# Fitting a two-helix minibinder to a fungal cytochrome b5 domain

Let us begin with a tyrosine. It sits in a loop of our target, a fungal cytochrome b5 heme-binding domain-containing protein, and both helices of our 64-residue minibinder lean on it. Every structure we discuss, and every gain, loss or tie in binding, is a computational estimate rather than a measurement.

Here is the target: MEDRLLRQWNDWFPASAVDLSPSDLALYSGEDQTRPIYLGIDGEVFDVTSSKRMYGPGGAYHCFAGRDAARAFVTGCFETHLTHDLRGLSPTDLEGLAAWKTFFRTHQKYRRVGRVKNPTIHADIPIPKPCKPVVPVDVADTQKPLPVIQTQ

And here is the starting binder: MSEQALKQFLLMLELPMRMVDKLLEELKKSGGKNSEEIERKISDTIESMLDMKENFLRYFFKNR

Folding the sequences together gives this model.
Amino acid sequence: MEDRLLRQWNDWFPASAVDLSPSDLALYSGEDQTRPIYLGIDGEVFDVTSSKRMYGPGGAYHCFAGRDAARAFVTGCFETHLTHDLRGLSPTDLEGLAAWKTFFRTHQKYRRVGRVKNPTIHADIPIPKPCKPVVPVDVADTQKPLPVIQTQ
Amino acid sequence: MSEQALKQFLLMLELPMRMVDKLLEELKKSGGKNSEEIERKISDTIESMLDMKENFLRYFFKNR
Repeated sequence: MEDRLLRQWNDWFPASAVDLSPSDLALYSGEDQTRPIYLGIDGEVFDVTSSKRMYGPGGAYHCFAGRDAARAFVTGCFETHLTHDLRGLSPTDLEGLAAWKTFFRTHQKYRRVGRVKNPTIHADIPIPKPCKPVVPVDVADTQKPLPVIQTQ
Repeated sequence: MSEQALKQFLLMLELPMRMVDKLLEELKKSGGKNSEEIERKISDTIESMLDMKENFLRYFFKNR
């Protein structure tokens, strides 16, 4: 009964029809050619099979396939931020993440599959470290004065 | 949208750029073997970058 009702609801309201575990999501990395390719971004899961060249095995974005790597979308740390952990990101960073979610929701060829049940990040787990230099707001003031030629 | 959203979008281009750099190094080391396959992979990666740039930039300017 409940499975049949959920399937009917998903047919009419697909935006939140399926609730995947992270291990279930990992089955959709494209390594199994009989399955579509999914990615998650901040709890939402999208079917990106139409872009198999980019997200499938050997594609430039394969690191996102089969997982929720929302942090890497924001930070560009594609080796160390393949995680849903968003702790320590600024409100401005999260605005960019919201733009990414809207991009996937409105893409003409991607379908929203549902959600992924991301595990709670325990406080004992360290916040992922930046992988790129942080650019200070006032770089010229902190490293070299702008009129260096005049003072030499 | 904000300057930060554009910056995040540009960061995503690093992955195909890294792939092209890696493939160019492989092409240089191959001494001609499999050069056609490596060149095809480079072309595919560049085409993906162009498609991605068009899609993301169109989205970025239409997201209001």

That tyrosine is the target's Y61. With F64, F73, F78 and W100, it forms an aromatic pocket around M12, on the binder's first helix. Nearby, binder E14 and R18 pair with target K132 and E79. The second helix reaches the target's R53 with acidic side chains and its F103 with aromatic ones.

Each trial mutates the best design so far, which we call the template.

## Trial 1: L15Y and M19L

In simulations of the complex, the L15Y, M19L variant is predicted to bind less favorably than the template. On the first helix, L15 lies against target Y61 and F78. Tyrosine keeps F78 but trades Y61 for E79, which loses its salt bridge to binder R18. Meanwhile, leucine at 19 gives up methionine's contact with target A60. Either mutation could be responsible, and we keep neither.

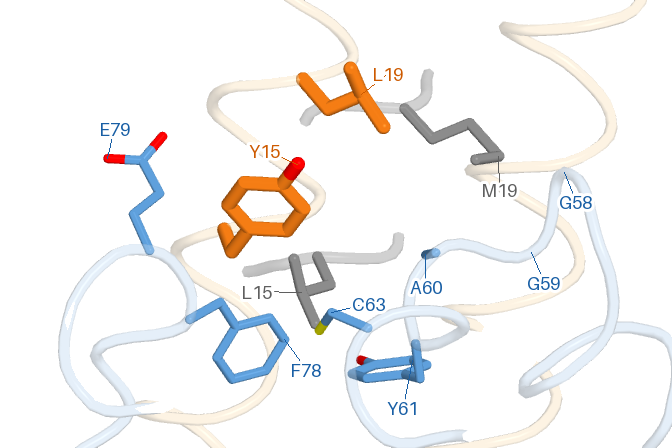
L15Y and M19L near target A60, Y61, F78 and E79, with old side chains gray, new ones orange and target residues blue. In every panel, a dashed line is a polar contact in that particular model; a bond that most other predictions lack is treated as absent in the text.

## Trial 2: F9I, M12I and P16I

The modeling suggests that F9I, M12I and P16I together greatly loosen binding. In the template, these first-helix positions cover the target's W100, its aromatic pocket and its A60–Y61 loop. The variant cannot be placed reliably. Isoleucine branches close to the backbone and may fit these surfaces poorly, but we cannot single out a culprit.

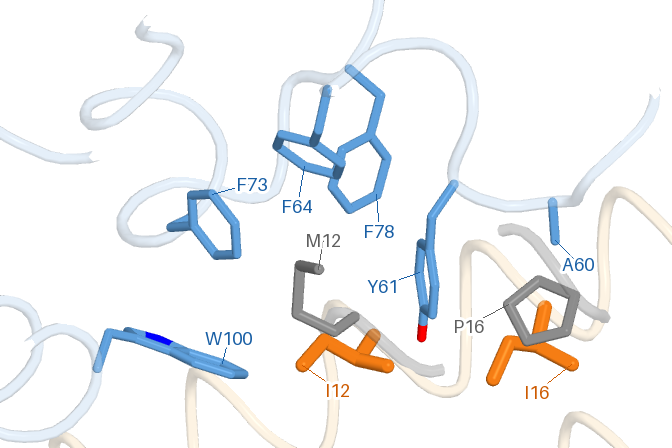
M12I and P16I laid onto the template's pose, beside target A60, Y61, F78 and W100.

## Trial 3: L13F, E47I and S48D

With L13F, E47I and S48D, the predicted grip on the target tightens. Follow the charge along the second helix: position 47 surrenders its salt bridge to target R53, and D48 takes it up while staying against target M54. Perhaps the acid is better placed there. Position 13 only grazes target Y61, before and after. All three mutations enter the template.

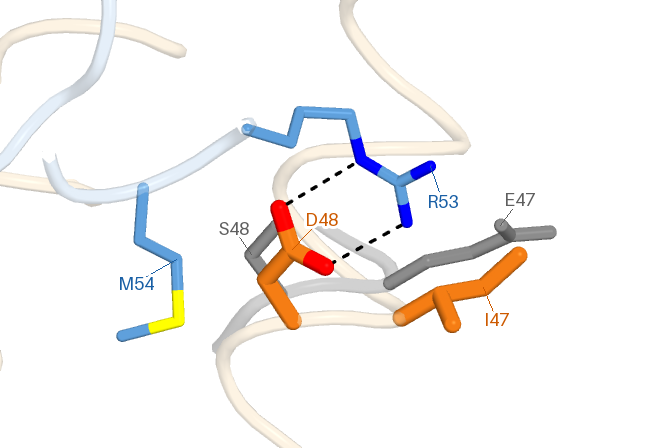
S48D and E47I beside target R53 and M54.

## Trial 4: F9Y, L15V and F56W

Computed binding by the F9Y, L15V, F56W variant trails far behind the template's. The original residues meet target W100, the Y61 and F78 pair, and F103, respectively. Larger rings might crowd the interface, and valine might fall short, but no dependable arrangement emerges in which to check either idea.

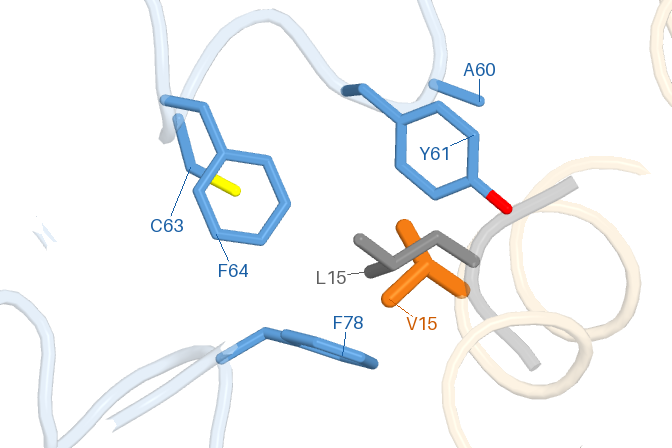
L15V among target Y61, F64 and F78.

## Trial 5: A5T, F13M and N55D

The A5T, F13M, N55D variant is expected to keep about the template's affinity. On the second helix, D55 stays against target F103 and H107 and adds a hydrogen bond to the histidine. Binder positions 5 and 13 remain marginal, while Q8 loses its bond to the backbone of target D93. Gains and losses may cancel, and the template stands.

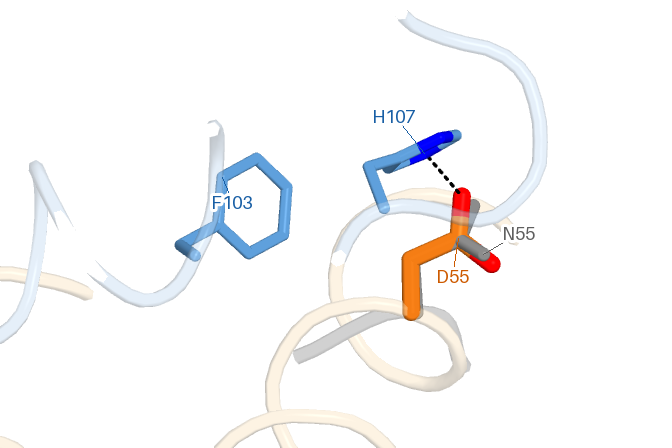
N55D beside target F103 and H107.

## Trial 6: Q4T, R18Y and R58N

As far as predicted binding goes, combining Q4T, R18Y and R58N is highly detrimental. The shorter T4 still meets target T92 but loses the hydrogen bond to D93. Binder positions 18 and 58 let go of target E79 and Q108. The whole binder also shifts, separating its E14 from target K132, so the damage may extend beyond the mutated sites.

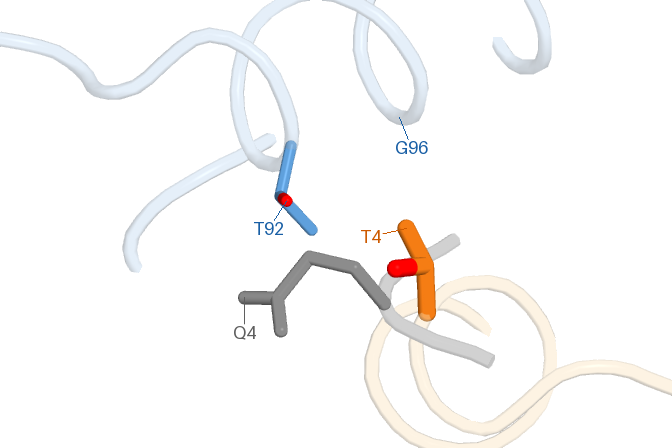
Q4T near target T92 and G96, with the old binder laid onto the new pose.

## Trial 7: Q8R, F13W and M19E

In the simulated complex, the Q8R, F13W, M19E variant is predicted to bind less favorably than the template. On the first helix, Q8 hydrogen-bonds to target W100 and the backbone of D93. Arginine instead bonds to the backbone of target V74 and forms a salt bridge with D93. Binder W13 remains peripheral, and E19 leaves target G59 and A60. Notice that a new salt bridge need not repay the contacts given up.

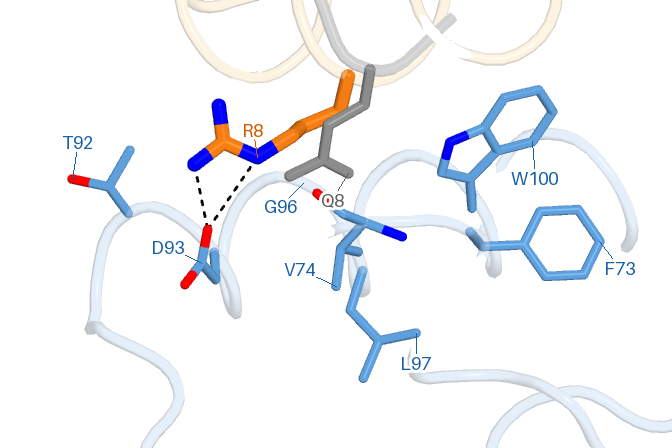
Q8R among target V74, D93 and W100.

## Trial 8: A5M and Y59F

The modeled complex suggests that A5M with Y59F tightens binding. Early in the first helix, alanine only brushes target G96 and A99, whereas the long, flexible methionine lies across A99, W100 and F103. On the second helix, position 59 sheds its hydroxyl and keeps target T102 and F103. The new packing is a plausible explanation, though neither mutation is tested alone. We carry both forward.

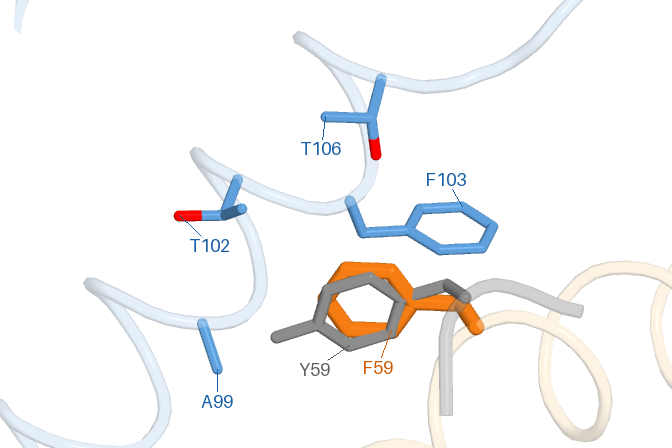
Y59F beside target T102 and F103.

## Trial 9: F13W and R18E

With F13W and R18E, the computed grip neither tightens nor loosens appreciably. Position 13 still just skims target Y61. Reversing the charge at 18 removes the salt bridge to target E79, which suggests that this pair contributes little, as is common for charges exposed to water. The template is unchanged.

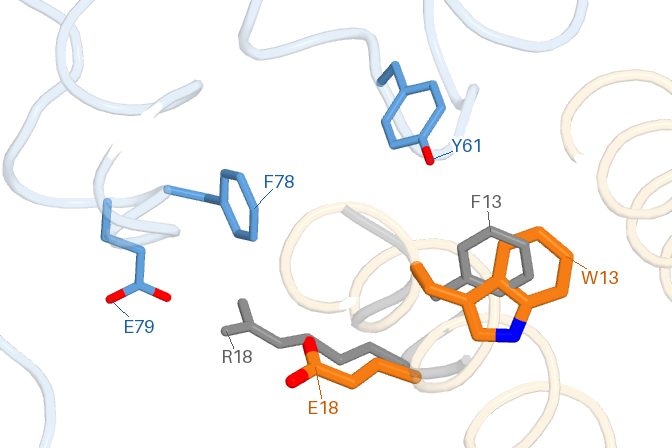
R18E and F13W with target Y61, F78 and E79.

## Trial 10: P16I and M19I

Predicted binding by the P16I, M19I variant falls far short of the template's. On the first helix, P16 nestles against target A60 and Y61, while isoleucine meets M54 and Y61. Position 19 keeps target A60 but loses G59, and binder D44 loses its salt bridge to target R53. Compact proline may suit this loop better, an idea consistent with trial 2.

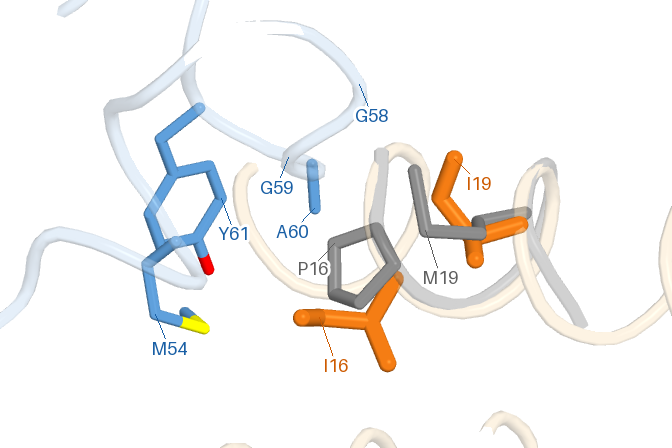
P16I and M19I near target M54, G59, A60 and Y61.

## Trial 11: E14A and R18M

The E14A, R18M variant is predicted to lose a great deal of affinity. The first helix's salt bridges to target K132 and E79 vanish, and the binder moves, with M18 settling on target V134. Since trial 9 tolerates losing the E79 bridge, suspicion falls on E14A: the glutamate may help hold the helix in register.

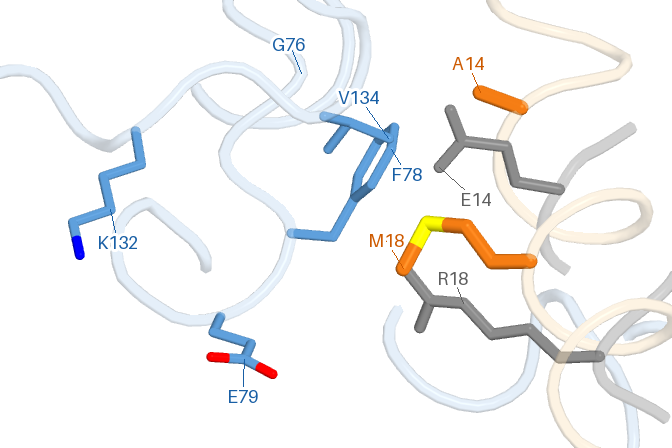
E14A and R18M near target F78, E79, K132 and V134.

## Trial 12: M17E, R18K and N55D

For modeled binding, the combination of M17E, R18K and N55D is strongly detrimental. Position 17 has no lasting contact in either form. K18 keeps the positive charge yet loses target E79, and D55 loses target F103. Binder Q4 also drops its hydrogen bond to target D93. Earlier variants tolerate N55D and the loss of E79, so these contacts do not fully explain the result.

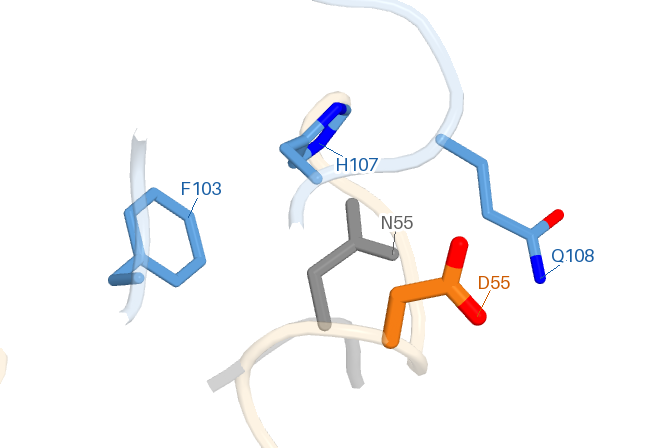
N55D near target F103, H107 and Q108.

## Trial 13: L15Q and R18L

From simulations of the complex, the L15Q, R18L variant is expected to bind less favorably than the template. L18 cannot pair with target E79, a loss we have seen tolerated. Q15 still lies against target Y61 and F78, but now presents a polar amide to those rings. The likely cost is stripping water from that amide without supplying a partner.

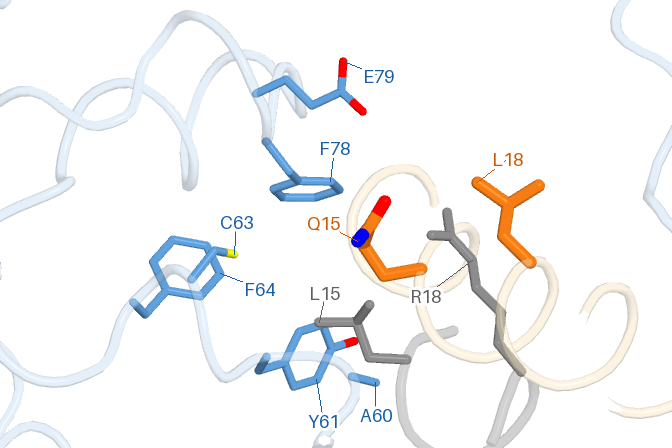
L15Q and R18L beside target Y61, F78 and E79.

## Trial 14: L11F, L15H and I47V

The model suggests that L11F, L15H and I47V loosen binding sharply. Position 11 moves from target G76 to T75, perhaps because a ring cannot lie as close to the glycine. H15 gains a hydrogen bond to the backbone of target A60 but abandons Y61. Position 47 hardly reaches target R53 either way, making the first-helix mutations the likelier causes.

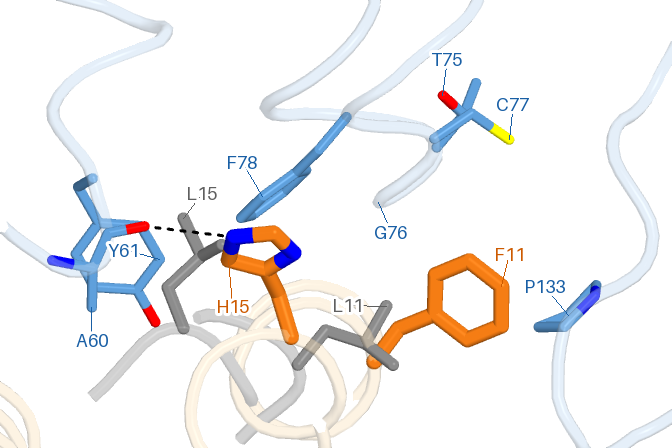
L11F and L15H among target A60, Y61, T75, G76 and F78.

## Trial 15: M5I, M12F and L15M

With M5I, M12F and L15M, the predicted grip loosens. F12 retains the pocket contacts, and M15 keeps target Y61 and F78 while adding C63. Binder I5, however, meets only target G96, giving up A99, W100 and F103. That shorter reach may be the cost, although a rigid ring at 12 could also strain the pocket.

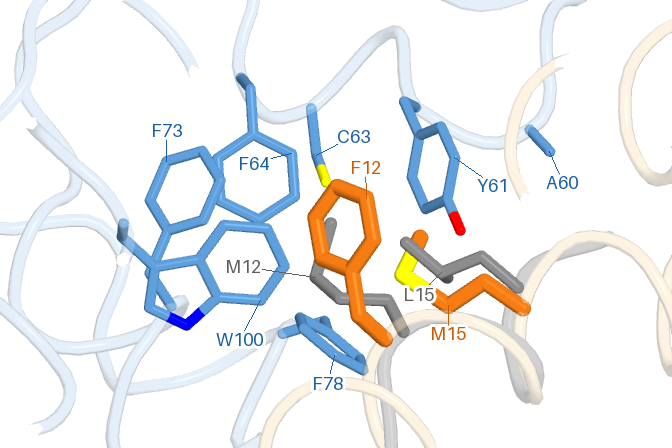
M12F and L15M among target Y61, C63, F78 and W100.

## Trial 16: D44Y, M52F and F56E

Computed binding by the D44Y, M52F, F56E variant lags far behind the template's, and no trustworthy complex emerges. In the template's second helix, D44 pairs with target R53, M52 rests on target Y61, and F56 grazes target F103. Removing a paired acid and placing another near aromatic surface could both hurt, but we cannot separate the effects.

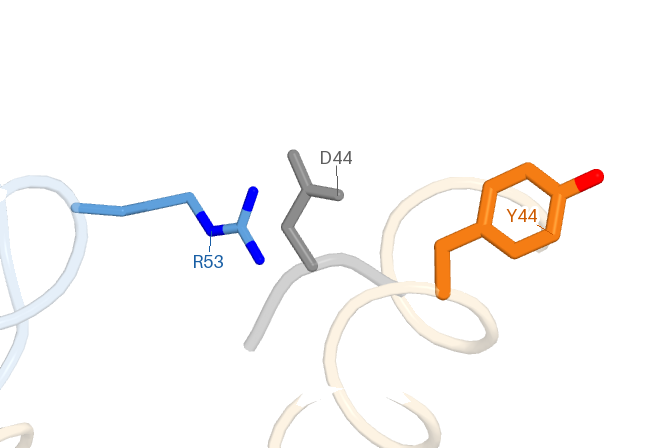
D44Y beside target R53, with the variant laid onto the template's pose.

## Trial 17: M5L, L15Y and F59Y

The M5L, L15Y, F59Y variant is expected to lose much affinity. L5 keeps target A99 but no longer reaches W100 or F103. Y15 again exchanges target Y61 for E79, while Y59 retains target T102 and F103. Lost aromatic packing along the first helix probably outweighs additions elsewhere, such as a hydrogen bond from binder D48 to the backbone of target A60.

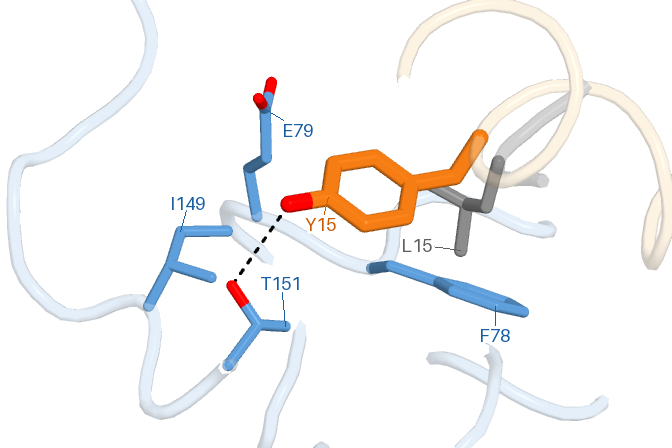
L15Y near target F78 and E79, with the old binder laid onto the new pose.

## Trial 18: M1W, F9M and M52K

Where predicted binding is concerned, M1W, F9M and M52K together are very detrimental. The template's residues, at the terminus and on each helix, touch target A99, W100 and Y61, respectively. The variant's placement is too uncertain to read. Lysine would bring a charge into a nonpolar patch, though losing the ring at 9 might matter as much.

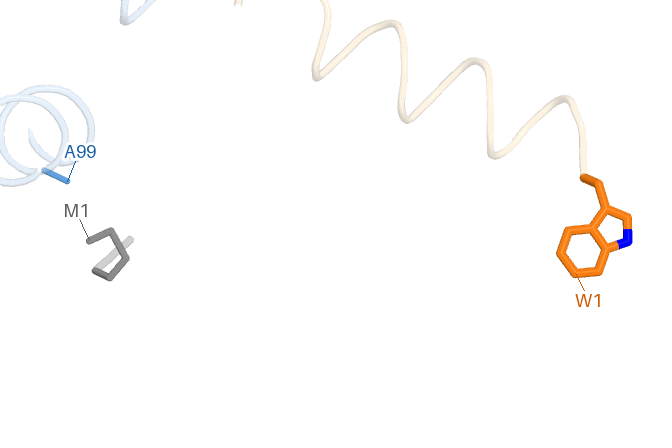
M1W near target A99, with the variant laid onto the template's pose.

## Trial 19: M12L, M49Y and M52F

In simulations of the complex, the M12L, M49Y, M52F variant is predicted to bind more favorably than the template. L12 stays in the pocket, keeping its backbone hydrogen bond to target Y61 but no longer pressing on that ring. Y49 just brushes the same tyrosine. Where M52 meets only target Y61, F52 spans M54, Y61, W100 and F103. That broader coverage may explain the gain, although M52F also appears in trial 16, so its companions seem to matter. We keep all three.

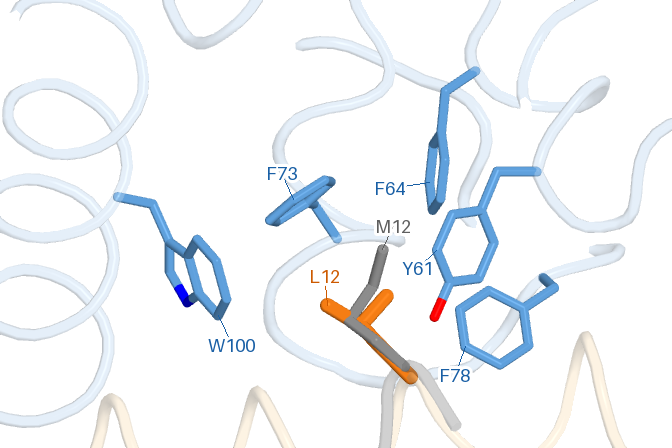
M12L among target Y61, F64, F73, F78 and W100.

## What this target wants

The best design combines the mutations of trials 3, 8 and 19, and is predicted to bind far better than the start, with a confidently modeled interface.

Here is its sequence: MSEQMLKQFLLLFELPMRMVDKLLEELKKSGGKNSEEIERKISDTIIDYLDFKENFLRFFFKNR

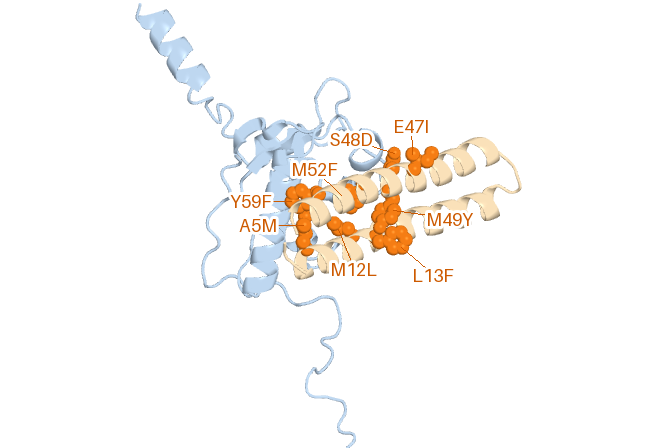
The whole final complex, with the target pale blue, the binder pale orange and side chains that differ from the start as orange spheres.

So what do we take away? Because the mutations come in groups, each lesson is an inference. The predictions favor a nonpolar core fitted to the target's rings. On the first helix, that means leucine at 12 in the pocket, leucine at 15 against target Y61 and F78, and methionine at 5 reaching target W100 and F103. Binder F9, L11, P16 and M19 complete that face. On the second helix, phenylalanine at 52 links the target's Y61 to its W100 and F103, supported by phenylalanines at 56 and 59.

Around the core, the predictions favor well-placed polar groups: glutamines at 4 and 8 for target D93 and W100, glutamate at 14 for target K132, and aspartates at 44 and 48 for target R53. Binder position 13 looks permissive, and the salt bridge from R18 looks dispensable.

They argue against isoleucine at 5, 12 or 16, polar or aromatic replacements at 15, and charges at 52 or 56. Above all, they discourage giving up packing on the target's aromatic rings, Y61 in particular, in exchange for a new polar contact.